Student: The target is a GIY-YIG domain-containing protein from the Parcubacteria group: MHYVYVLKSKKNDSLYIGITTNIIRRIEEHNTGDNISTKRYMPWVCVYFEGYFSKEDALKRETNLKVFGKAYGQLKGRIKNSLLMLKR

The starting nanobody, numbered sequentially, is: QVQLVESGGSLVQPGGSLRLSCAASGRTISDLIVGWFRQAPGKEREFVAAILPSRGIANYADSAKGRFTLSRDNTKNTVYLQMNSLKPDDTAVYYCAANHDGIVGGYGFNPEYWGQGTQVTVSS

The predicted pose of the binder on its target:
Amino acid sequence: MHYVYVLKSKKNDSLYIGITTNIIRRIEEHNTGDNISTKRYMPWVCVYFEGYFSKEDALKRETNLKVFGKAYGQLKGRIKNSLLMLKR
Amino acid sequence: QVQLVESGGSLVQPGGSLRLSCAASGRTISDLIVGWFRQAPGKEREFVAAILPSRGIANYADSAKGRFTLSRDNTKNTVYLQMNSLKPDDTAVYYCAANHDGIVGGYGFNPEYWGQGTQVTVSS
Repeated sequence: MHYVYVLKSKKNDSLYIGITTNIIRRIEEHNTGDNISTKRYMPWVCVYFEGYFSKEDALKRETNLKVFGKAYGQLKGRIKNSLLMLKR
Repeated sequence: QVQLVESGGSLVQPGGSLRLSCAASGRTISDLIVGWFRQAPGKEREFVAAILPSRGIANYADSAKGRFTLSRDNTKNTVYLQMNSLKPDDTAVYYCAANHDGIVGGYGFNPEYWGQGTQVTVSS
């Protein structure tokens, strides 16, 4: 199973979009300073993830979310309440 | 800790071409989303284009599609914006901007690092 996931920083309004096969381990890595891209904005909370059986489908989805297109805007609209409920 | 220096802004005639350069230091551009914003006098700063570090995939604002092309040279740690078929409406200060790969915001690209800007003027 390949996961495309979204984290929200508790430090600022930044979101992080990534792909993994082990979402629990990957979130721990982000929150222990093991990822240079996310270290500055720790701690992170997972607010969304989706699973794909195909790695290629997951990669395409991750790319579409990161290229600042309609997919990102639509996702944010769909998870508005999850983004607002971020207290963890 | 990331510094961005733009260059290449100039006065050009309508229909002309110009290439902007953004030299990065402090981190390799292979770890960054790098892009361009522009601000015309009396207007808000607007997104122009950005390039992802993996696979070299770029996204463009509608005003830039078909005319502007992003590319990068990892050996020079530099991103280029090739601007063709320039119009007077393209007149603006162009800012290079960057953030770490994966970090996004409102409409995707949410830069933490900014250059000082380079002036592009398109006039007859």

Tutor: Nothing here is measured in a lab; structures and outcomes alike are computed predictions.

Student: How does G102R in the binder's CDR3 change binding?

Tutor: It is predicted to erode binding. G102 makes a backbone hydrogen bond with I17, on a target strand. The variant has no reliable pose, but this close approach may leave little room for a side chain.

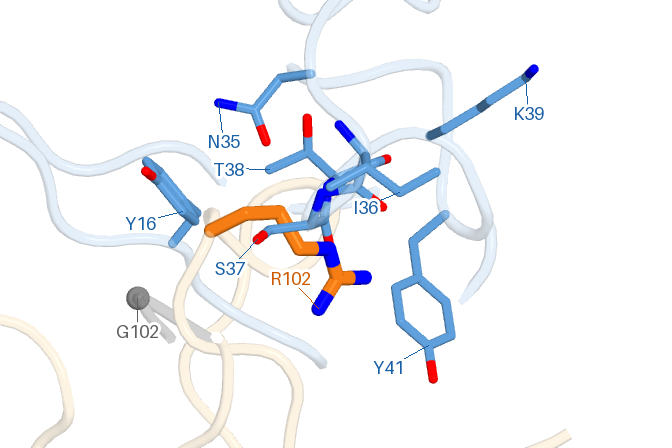
G102R laid onto the earlier pose near target Y16, S37 and T38, with the old side chain gray, the new one orange and target residues blue. Throughout, dashed lines are the polar contacts of just the one model drawn; the discussion ignores those that don't recur across predictions.

Student: Is V104T tolerated without loss of affinity?

Tutor: Yes, predicted affinity is about unchanged. V104 bonds to the backbone of target L15 and rests against L15, I17 and Y72. Threonine is more polar but similarly shaped, which may suffice, though its pose is uncertain. We keep valine.

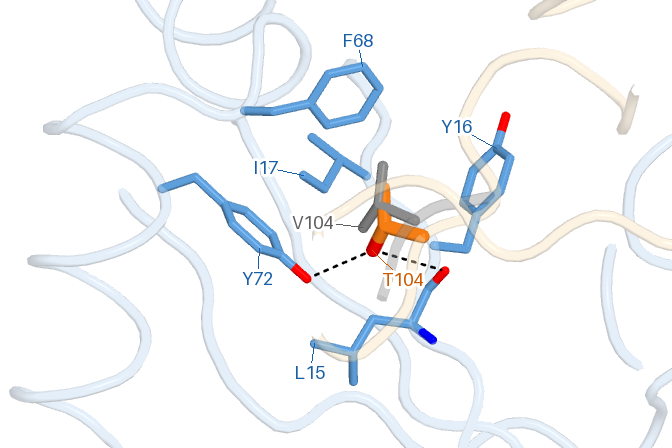
V104T beside target L15, I17 and Y72.

Student: Does binding get worse or better with I33D and N110S?

Tutor: Worse, the prediction says. I33 in CDR1 lies against target F68, while N110 in CDR3 has no consistent contact. A charge would suit that aromatic neighbor poorly, but without a dependable pose or separate variants, neither change can be singled out.

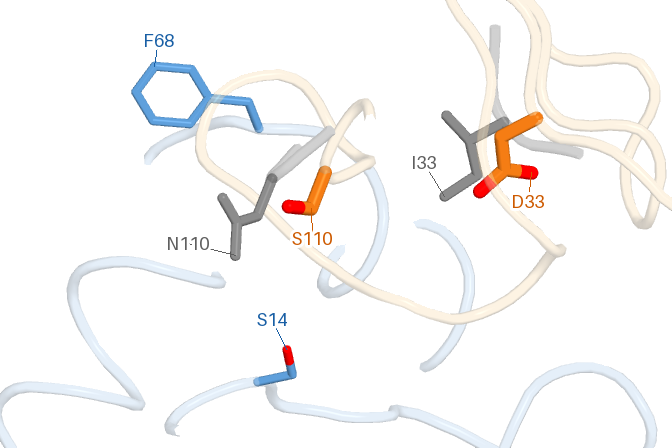
I33D and N110S with target S14 and F68.

Student: Suppose N59L and G105Y were present. Would this be a poorer binder?

Tutor: Yes, it is predicted to be poorer. The binder's N59, in CDR2, touches target V67 and hydrogen-bonds to its backbone, while G105's backbone bonds to target Y72. Leucine cannot make that side-chain bond and tyrosine adds bulk, but the model cannot place the variant confidently.

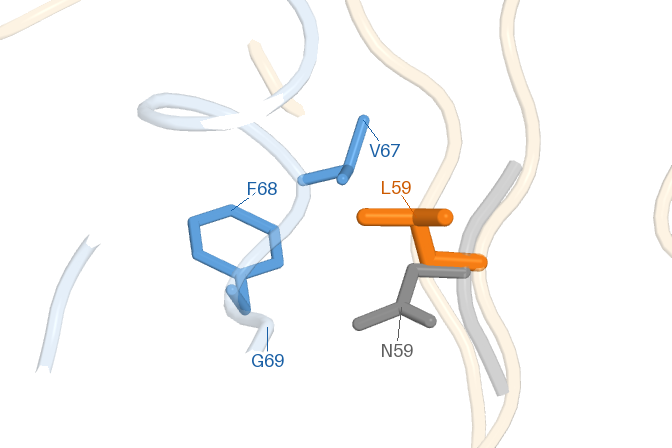
N59L laid onto the earlier pose near target V67, F68 and G69.

Student: What do L52I and N59G do to binding?

Tutor: They boost predicted binding, giving a new working design. In CDR2, L52 touched target T63, K66 and V67; isoleucine keeps T63. Glycine gives up the hydrogen bond and only grazes V67 and F68. However, the binder's F47 and A50 now meet V67, and I33 meets K66. Perhaps the pair lets the target helix settle closer.

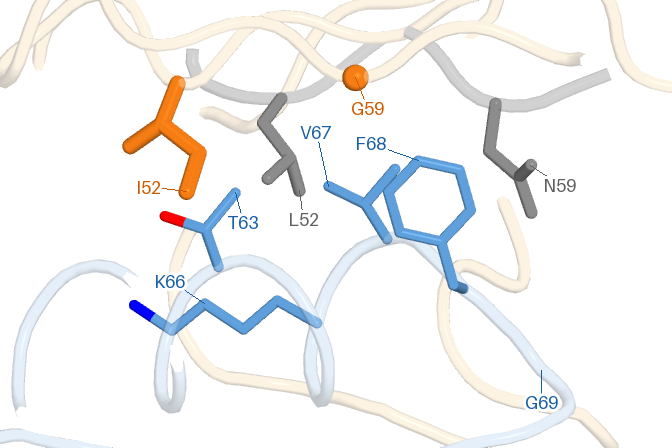
L52I and N59G beside target T63, K66, V67 and F68.

Student: Are G102I and F109I tolerated?

Tutor: No, much predicted affinity is lost. G102 pairs with target I17, and F109 in CDR3 now bonds to the backbone of target K66 and leans on V67. No trustworthy pose emerges; crowding at 102 and losing the ring at 109 could both contribute.

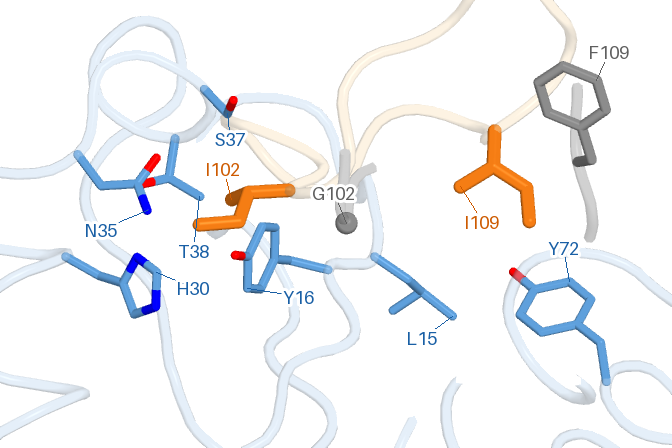
G102I and F109I laid onto the earlier pose near target Y16, S37 and Y72.

Student: Is binding worse or better with D101P and I103L?

Tutor: Far worse, by prediction. D101 forms a salt bridge with target K66, and I103 sits against target Y16 and W44. Proline removes the charge and restricts the backbone, while leucine reshapes a hydrophobic contact. The pose is unresolved, and so is each change's share.

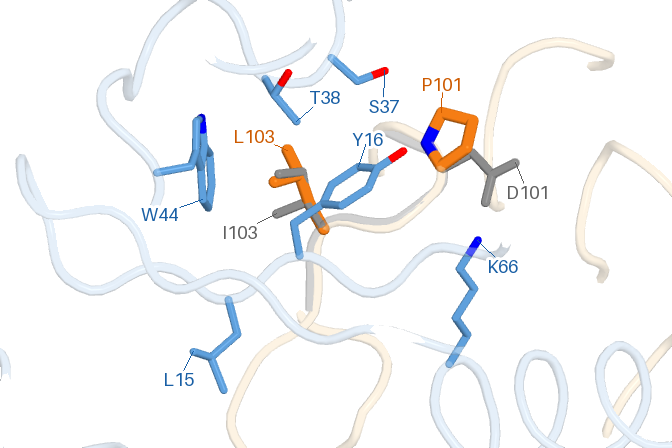
D101P and I103L near target Y16, W44 and K66.

Student: Would G59D with G102R make a poorer binder?

Tutor: Yes, a far poorer one is predicted, with no reliable pose. Arginine at 102 was already unfavorable alone. Aspartate may add to the damage by putting a charge where G59 skims the target's hydrophobic V67 and F68.

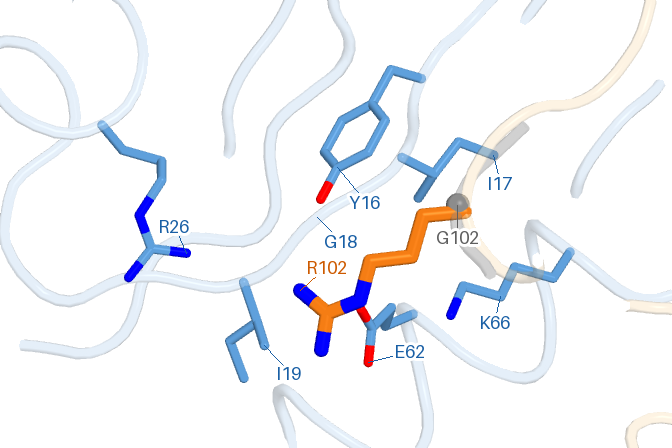
G102R near target Y16, I17, E62 and K66.

Student: How does F109S change binding?

Tutor: It erodes predicted binding. Serine could in principle keep the backbone bond to target K66, but offers little surface to V67. The missing ring is a plausible cause, though the new pose is uncertain.

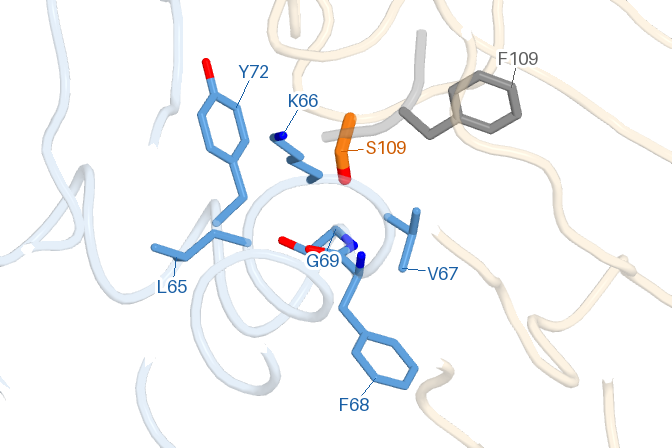
F109S near target K66, V67 and Y72.

Student: Is G102N tolerated?

Tutor: No, predicted affinity drops, again without a dependable pose. Even a modest polar side chain fares badly, suggesting that the pairing with target I17 needs glycine's small size or backbone freedom.

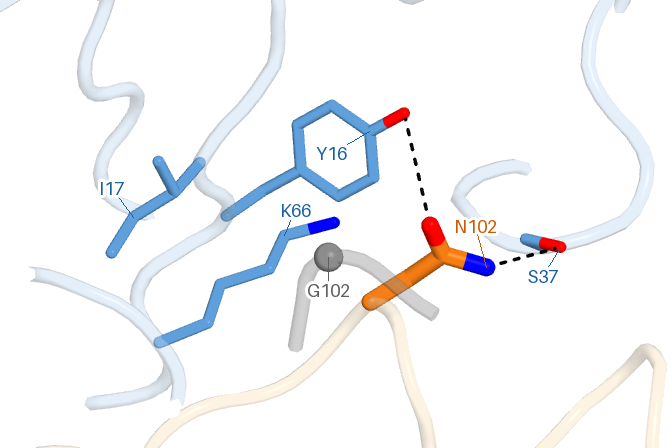
G102N beside target Y16, I17, S37 and K66.

Student: Does binding get worse or better with I57M?

Tutor: Better, according to the prediction, and this becomes the working design. I57 in CDR2 touched target T63; the longer, flexible methionine also reaches target L59, probably covering more of the helix. Binder I52 gains contact with target E62, and S54 hydrogen-bonds to it. Some contacts go, including the salt bridge from binder R55 to E62.

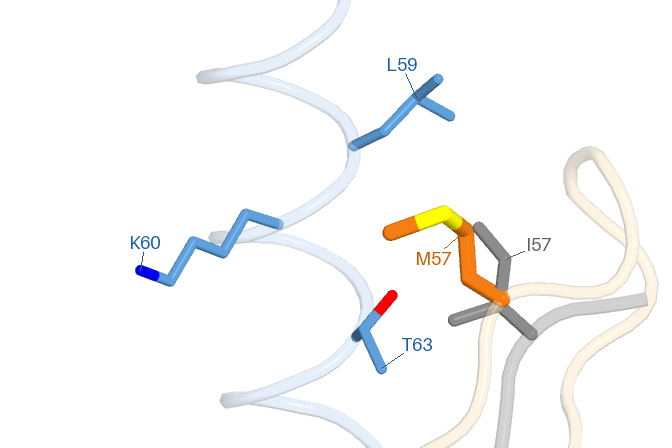
I57M beside target L59, K60 and T63.

Student: Suppose I52V and R55H were present. Would the binder be poorer?

Tutor: Yes, in the prediction. The shorter valine keeps target T63 and K66 but loses E62. Histidine still touches target L59 but lacks arginine's salt bridge to target E56. Either loss could matter.

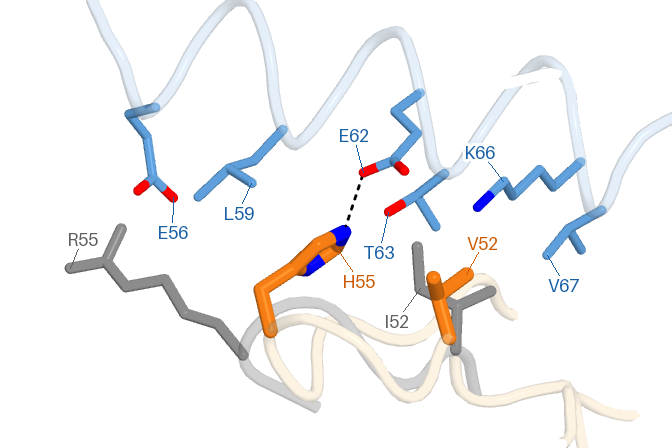
I52V and R55H near target E56, L59, E62 and T63.

Student: What do H100F and G105N do to binding?

Tutor: They boost predicted binding, so both enter the working design. Their own contacts hardly explain it: H100 had no steady partner, F100 only brushes target S37, and N105 loses glycine's backbone bond to target Y72. Elsewhere, binder Y107 settles against Y72 and G73, and F109 adds a backbone bond to V67. The pair may favor a better-fitting CDR3 shape.

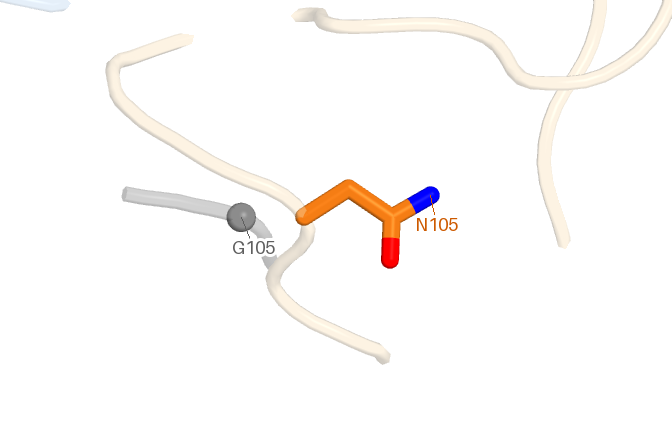
G105N, with no target residue close enough to be drawn.

Student: Is F109V tolerated?

Tutor: No, predicted affinity falls sharply. Valine touches target Y72 but loses the packing on V67 and the backbone bonds to K66 and V67. Binder Y107 also leaves G69, Y72 and G73. The phenylalanine seems to hold this stretch of loop in place.

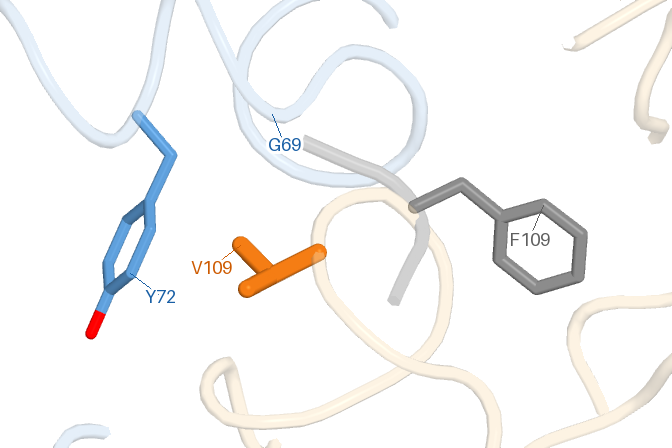
F109V near target G69 and Y72, with the old binder laid onto the new pose.

Student: Is binding worse or better with F100D and D101E?

Tutor: Worse, as modelled. Both new residues contact target S37, and E101 keeps the salt bridge to K66, still near the like-charged E62. But binder V104 stops packing against L15, and Y107 against G73. The extra charge or length may shift the loop.

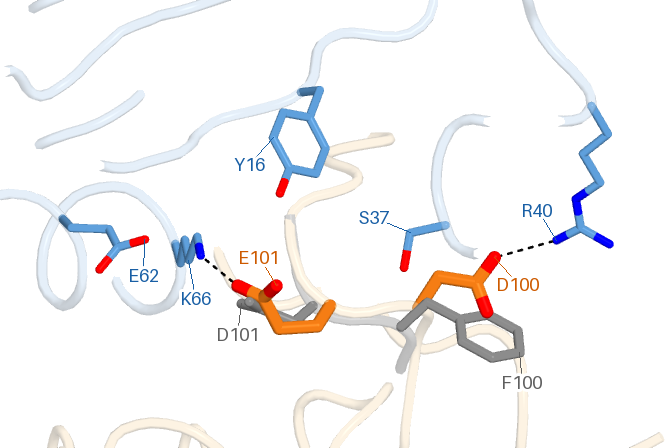
F100D and D101E near target S37, E62 and K66.

Student: Would G106I make a poorer binder?

Tutor: Yes, a far poorer one in the prediction. Glycine just skimmed target Y72, and isoleucine adds only a faint touch on K76. Meanwhile binder I103 loses S37, Y107 loses Y72, and F109 loses its backbone bond to V67. A branched side chain probably distorts the loop here.

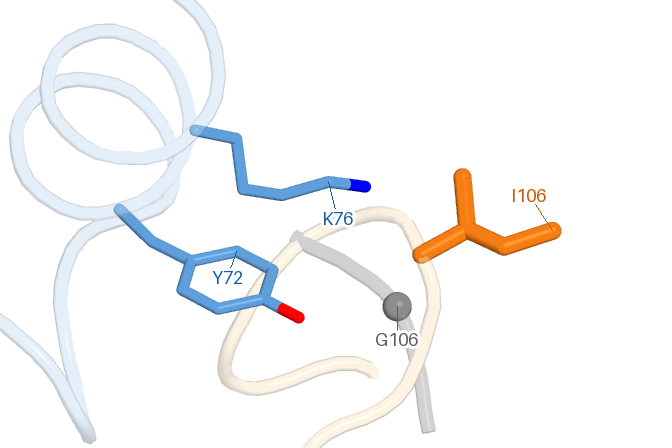
G106I beside target Y72 and K76.

Student: How do M57F and D101S change binding?

Tutor: They greatly erode predicted binding. Phenylalanine keeps target L59 and T63 and adds K60. Serine reduces the K66 salt bridge to a hydrogen bond, and binder V104 stops packing against L15. I suspect the lost charge, but the ring's effect is not isolated.

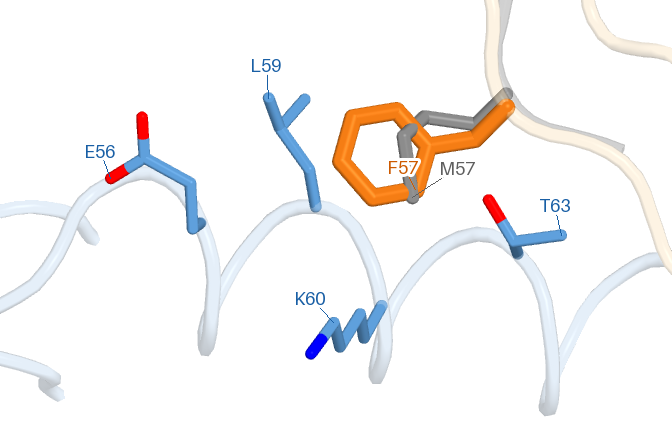
M57F beside target L59, K60 and T63.

Student: Are R55S and D101W tolerated?

Tutor: No, the predicted loss is large, and no credible pose remains. Binder R55 lay against target L59, though near the like-charged K55. Serine shortens that reach, while tryptophan replaces K66's salt-bridge partner with a bulky neutral ring. Both could hurt.

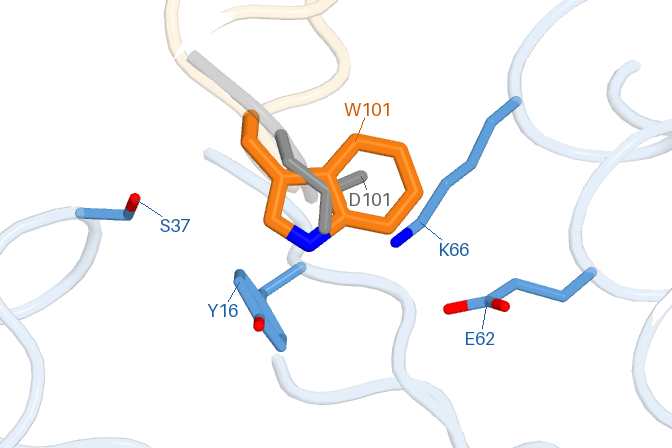
D101W near target Y16, S37, E62 and K66.

Student: Does binding get worse or better with I52L and G59N?

Tutor: Far worse, by prediction. These restore the starting residues. Leucine loses target E62, and asparagine presses against V67 and F68. Binder I33 gains V67, but F47 loses it, F109 loses its backbone bond there, and Y107 leaves Y72. This supports the idea that I52 and G59 together let the helix seat well.

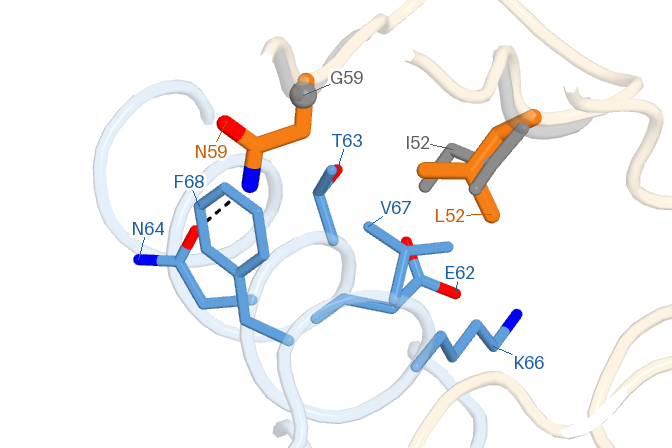
I52L and G59N near target E62, T63, V67 and F68.

Student: Which design is best overall?

Tutor: The one carrying L52I, I57M, N59G, H100F and G105N. It has a confidently modelled interface and is predicted to bind far better than the start. Its sequence is: QVQLVESGGSLVQPGGSLRLSCAASGRTISDLIVGWFRQAPGKEREFVAAIIPSRGMAGYADSAKGRFTLSRDNTKNTVYLQMNSLKPDDTAVYYCAANFDGIVNGYGFNPEYWGQGTQVTVSS

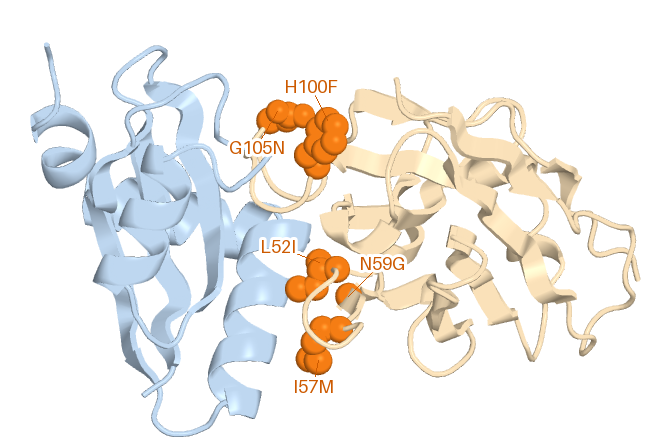
The final complex, target pale blue and binder pale orange, with side chains that differ from the start as orange spheres.

Student: What does this target want from a binder?

Tutor: Along the target's L15 to I17 strand, the predictions favor backbone pairing through the binder's G102 and V104, with I103 against Y16. Threonine seems acceptable at 104. On the helical surface, they favor an aspartate at 101 facing K66, phenylalanine at 109 against V67, and Y107 over G69, Y72 and G73. In CDR2, they favor flexible methionine at 57 across target L59 and T63, and isoleucine at 52 paired with glycine at 59, with F47 and A50 meeting V67. F100 and N105 are supported only as a pair.

The predictions argue against side chains at 102, branched bulk at 106 and smaller residues at 109. Every design replacing D101 also fares worse, though always alongside another change. Above all, they disfavor gaining a local contact while unseating the rest of CDR3.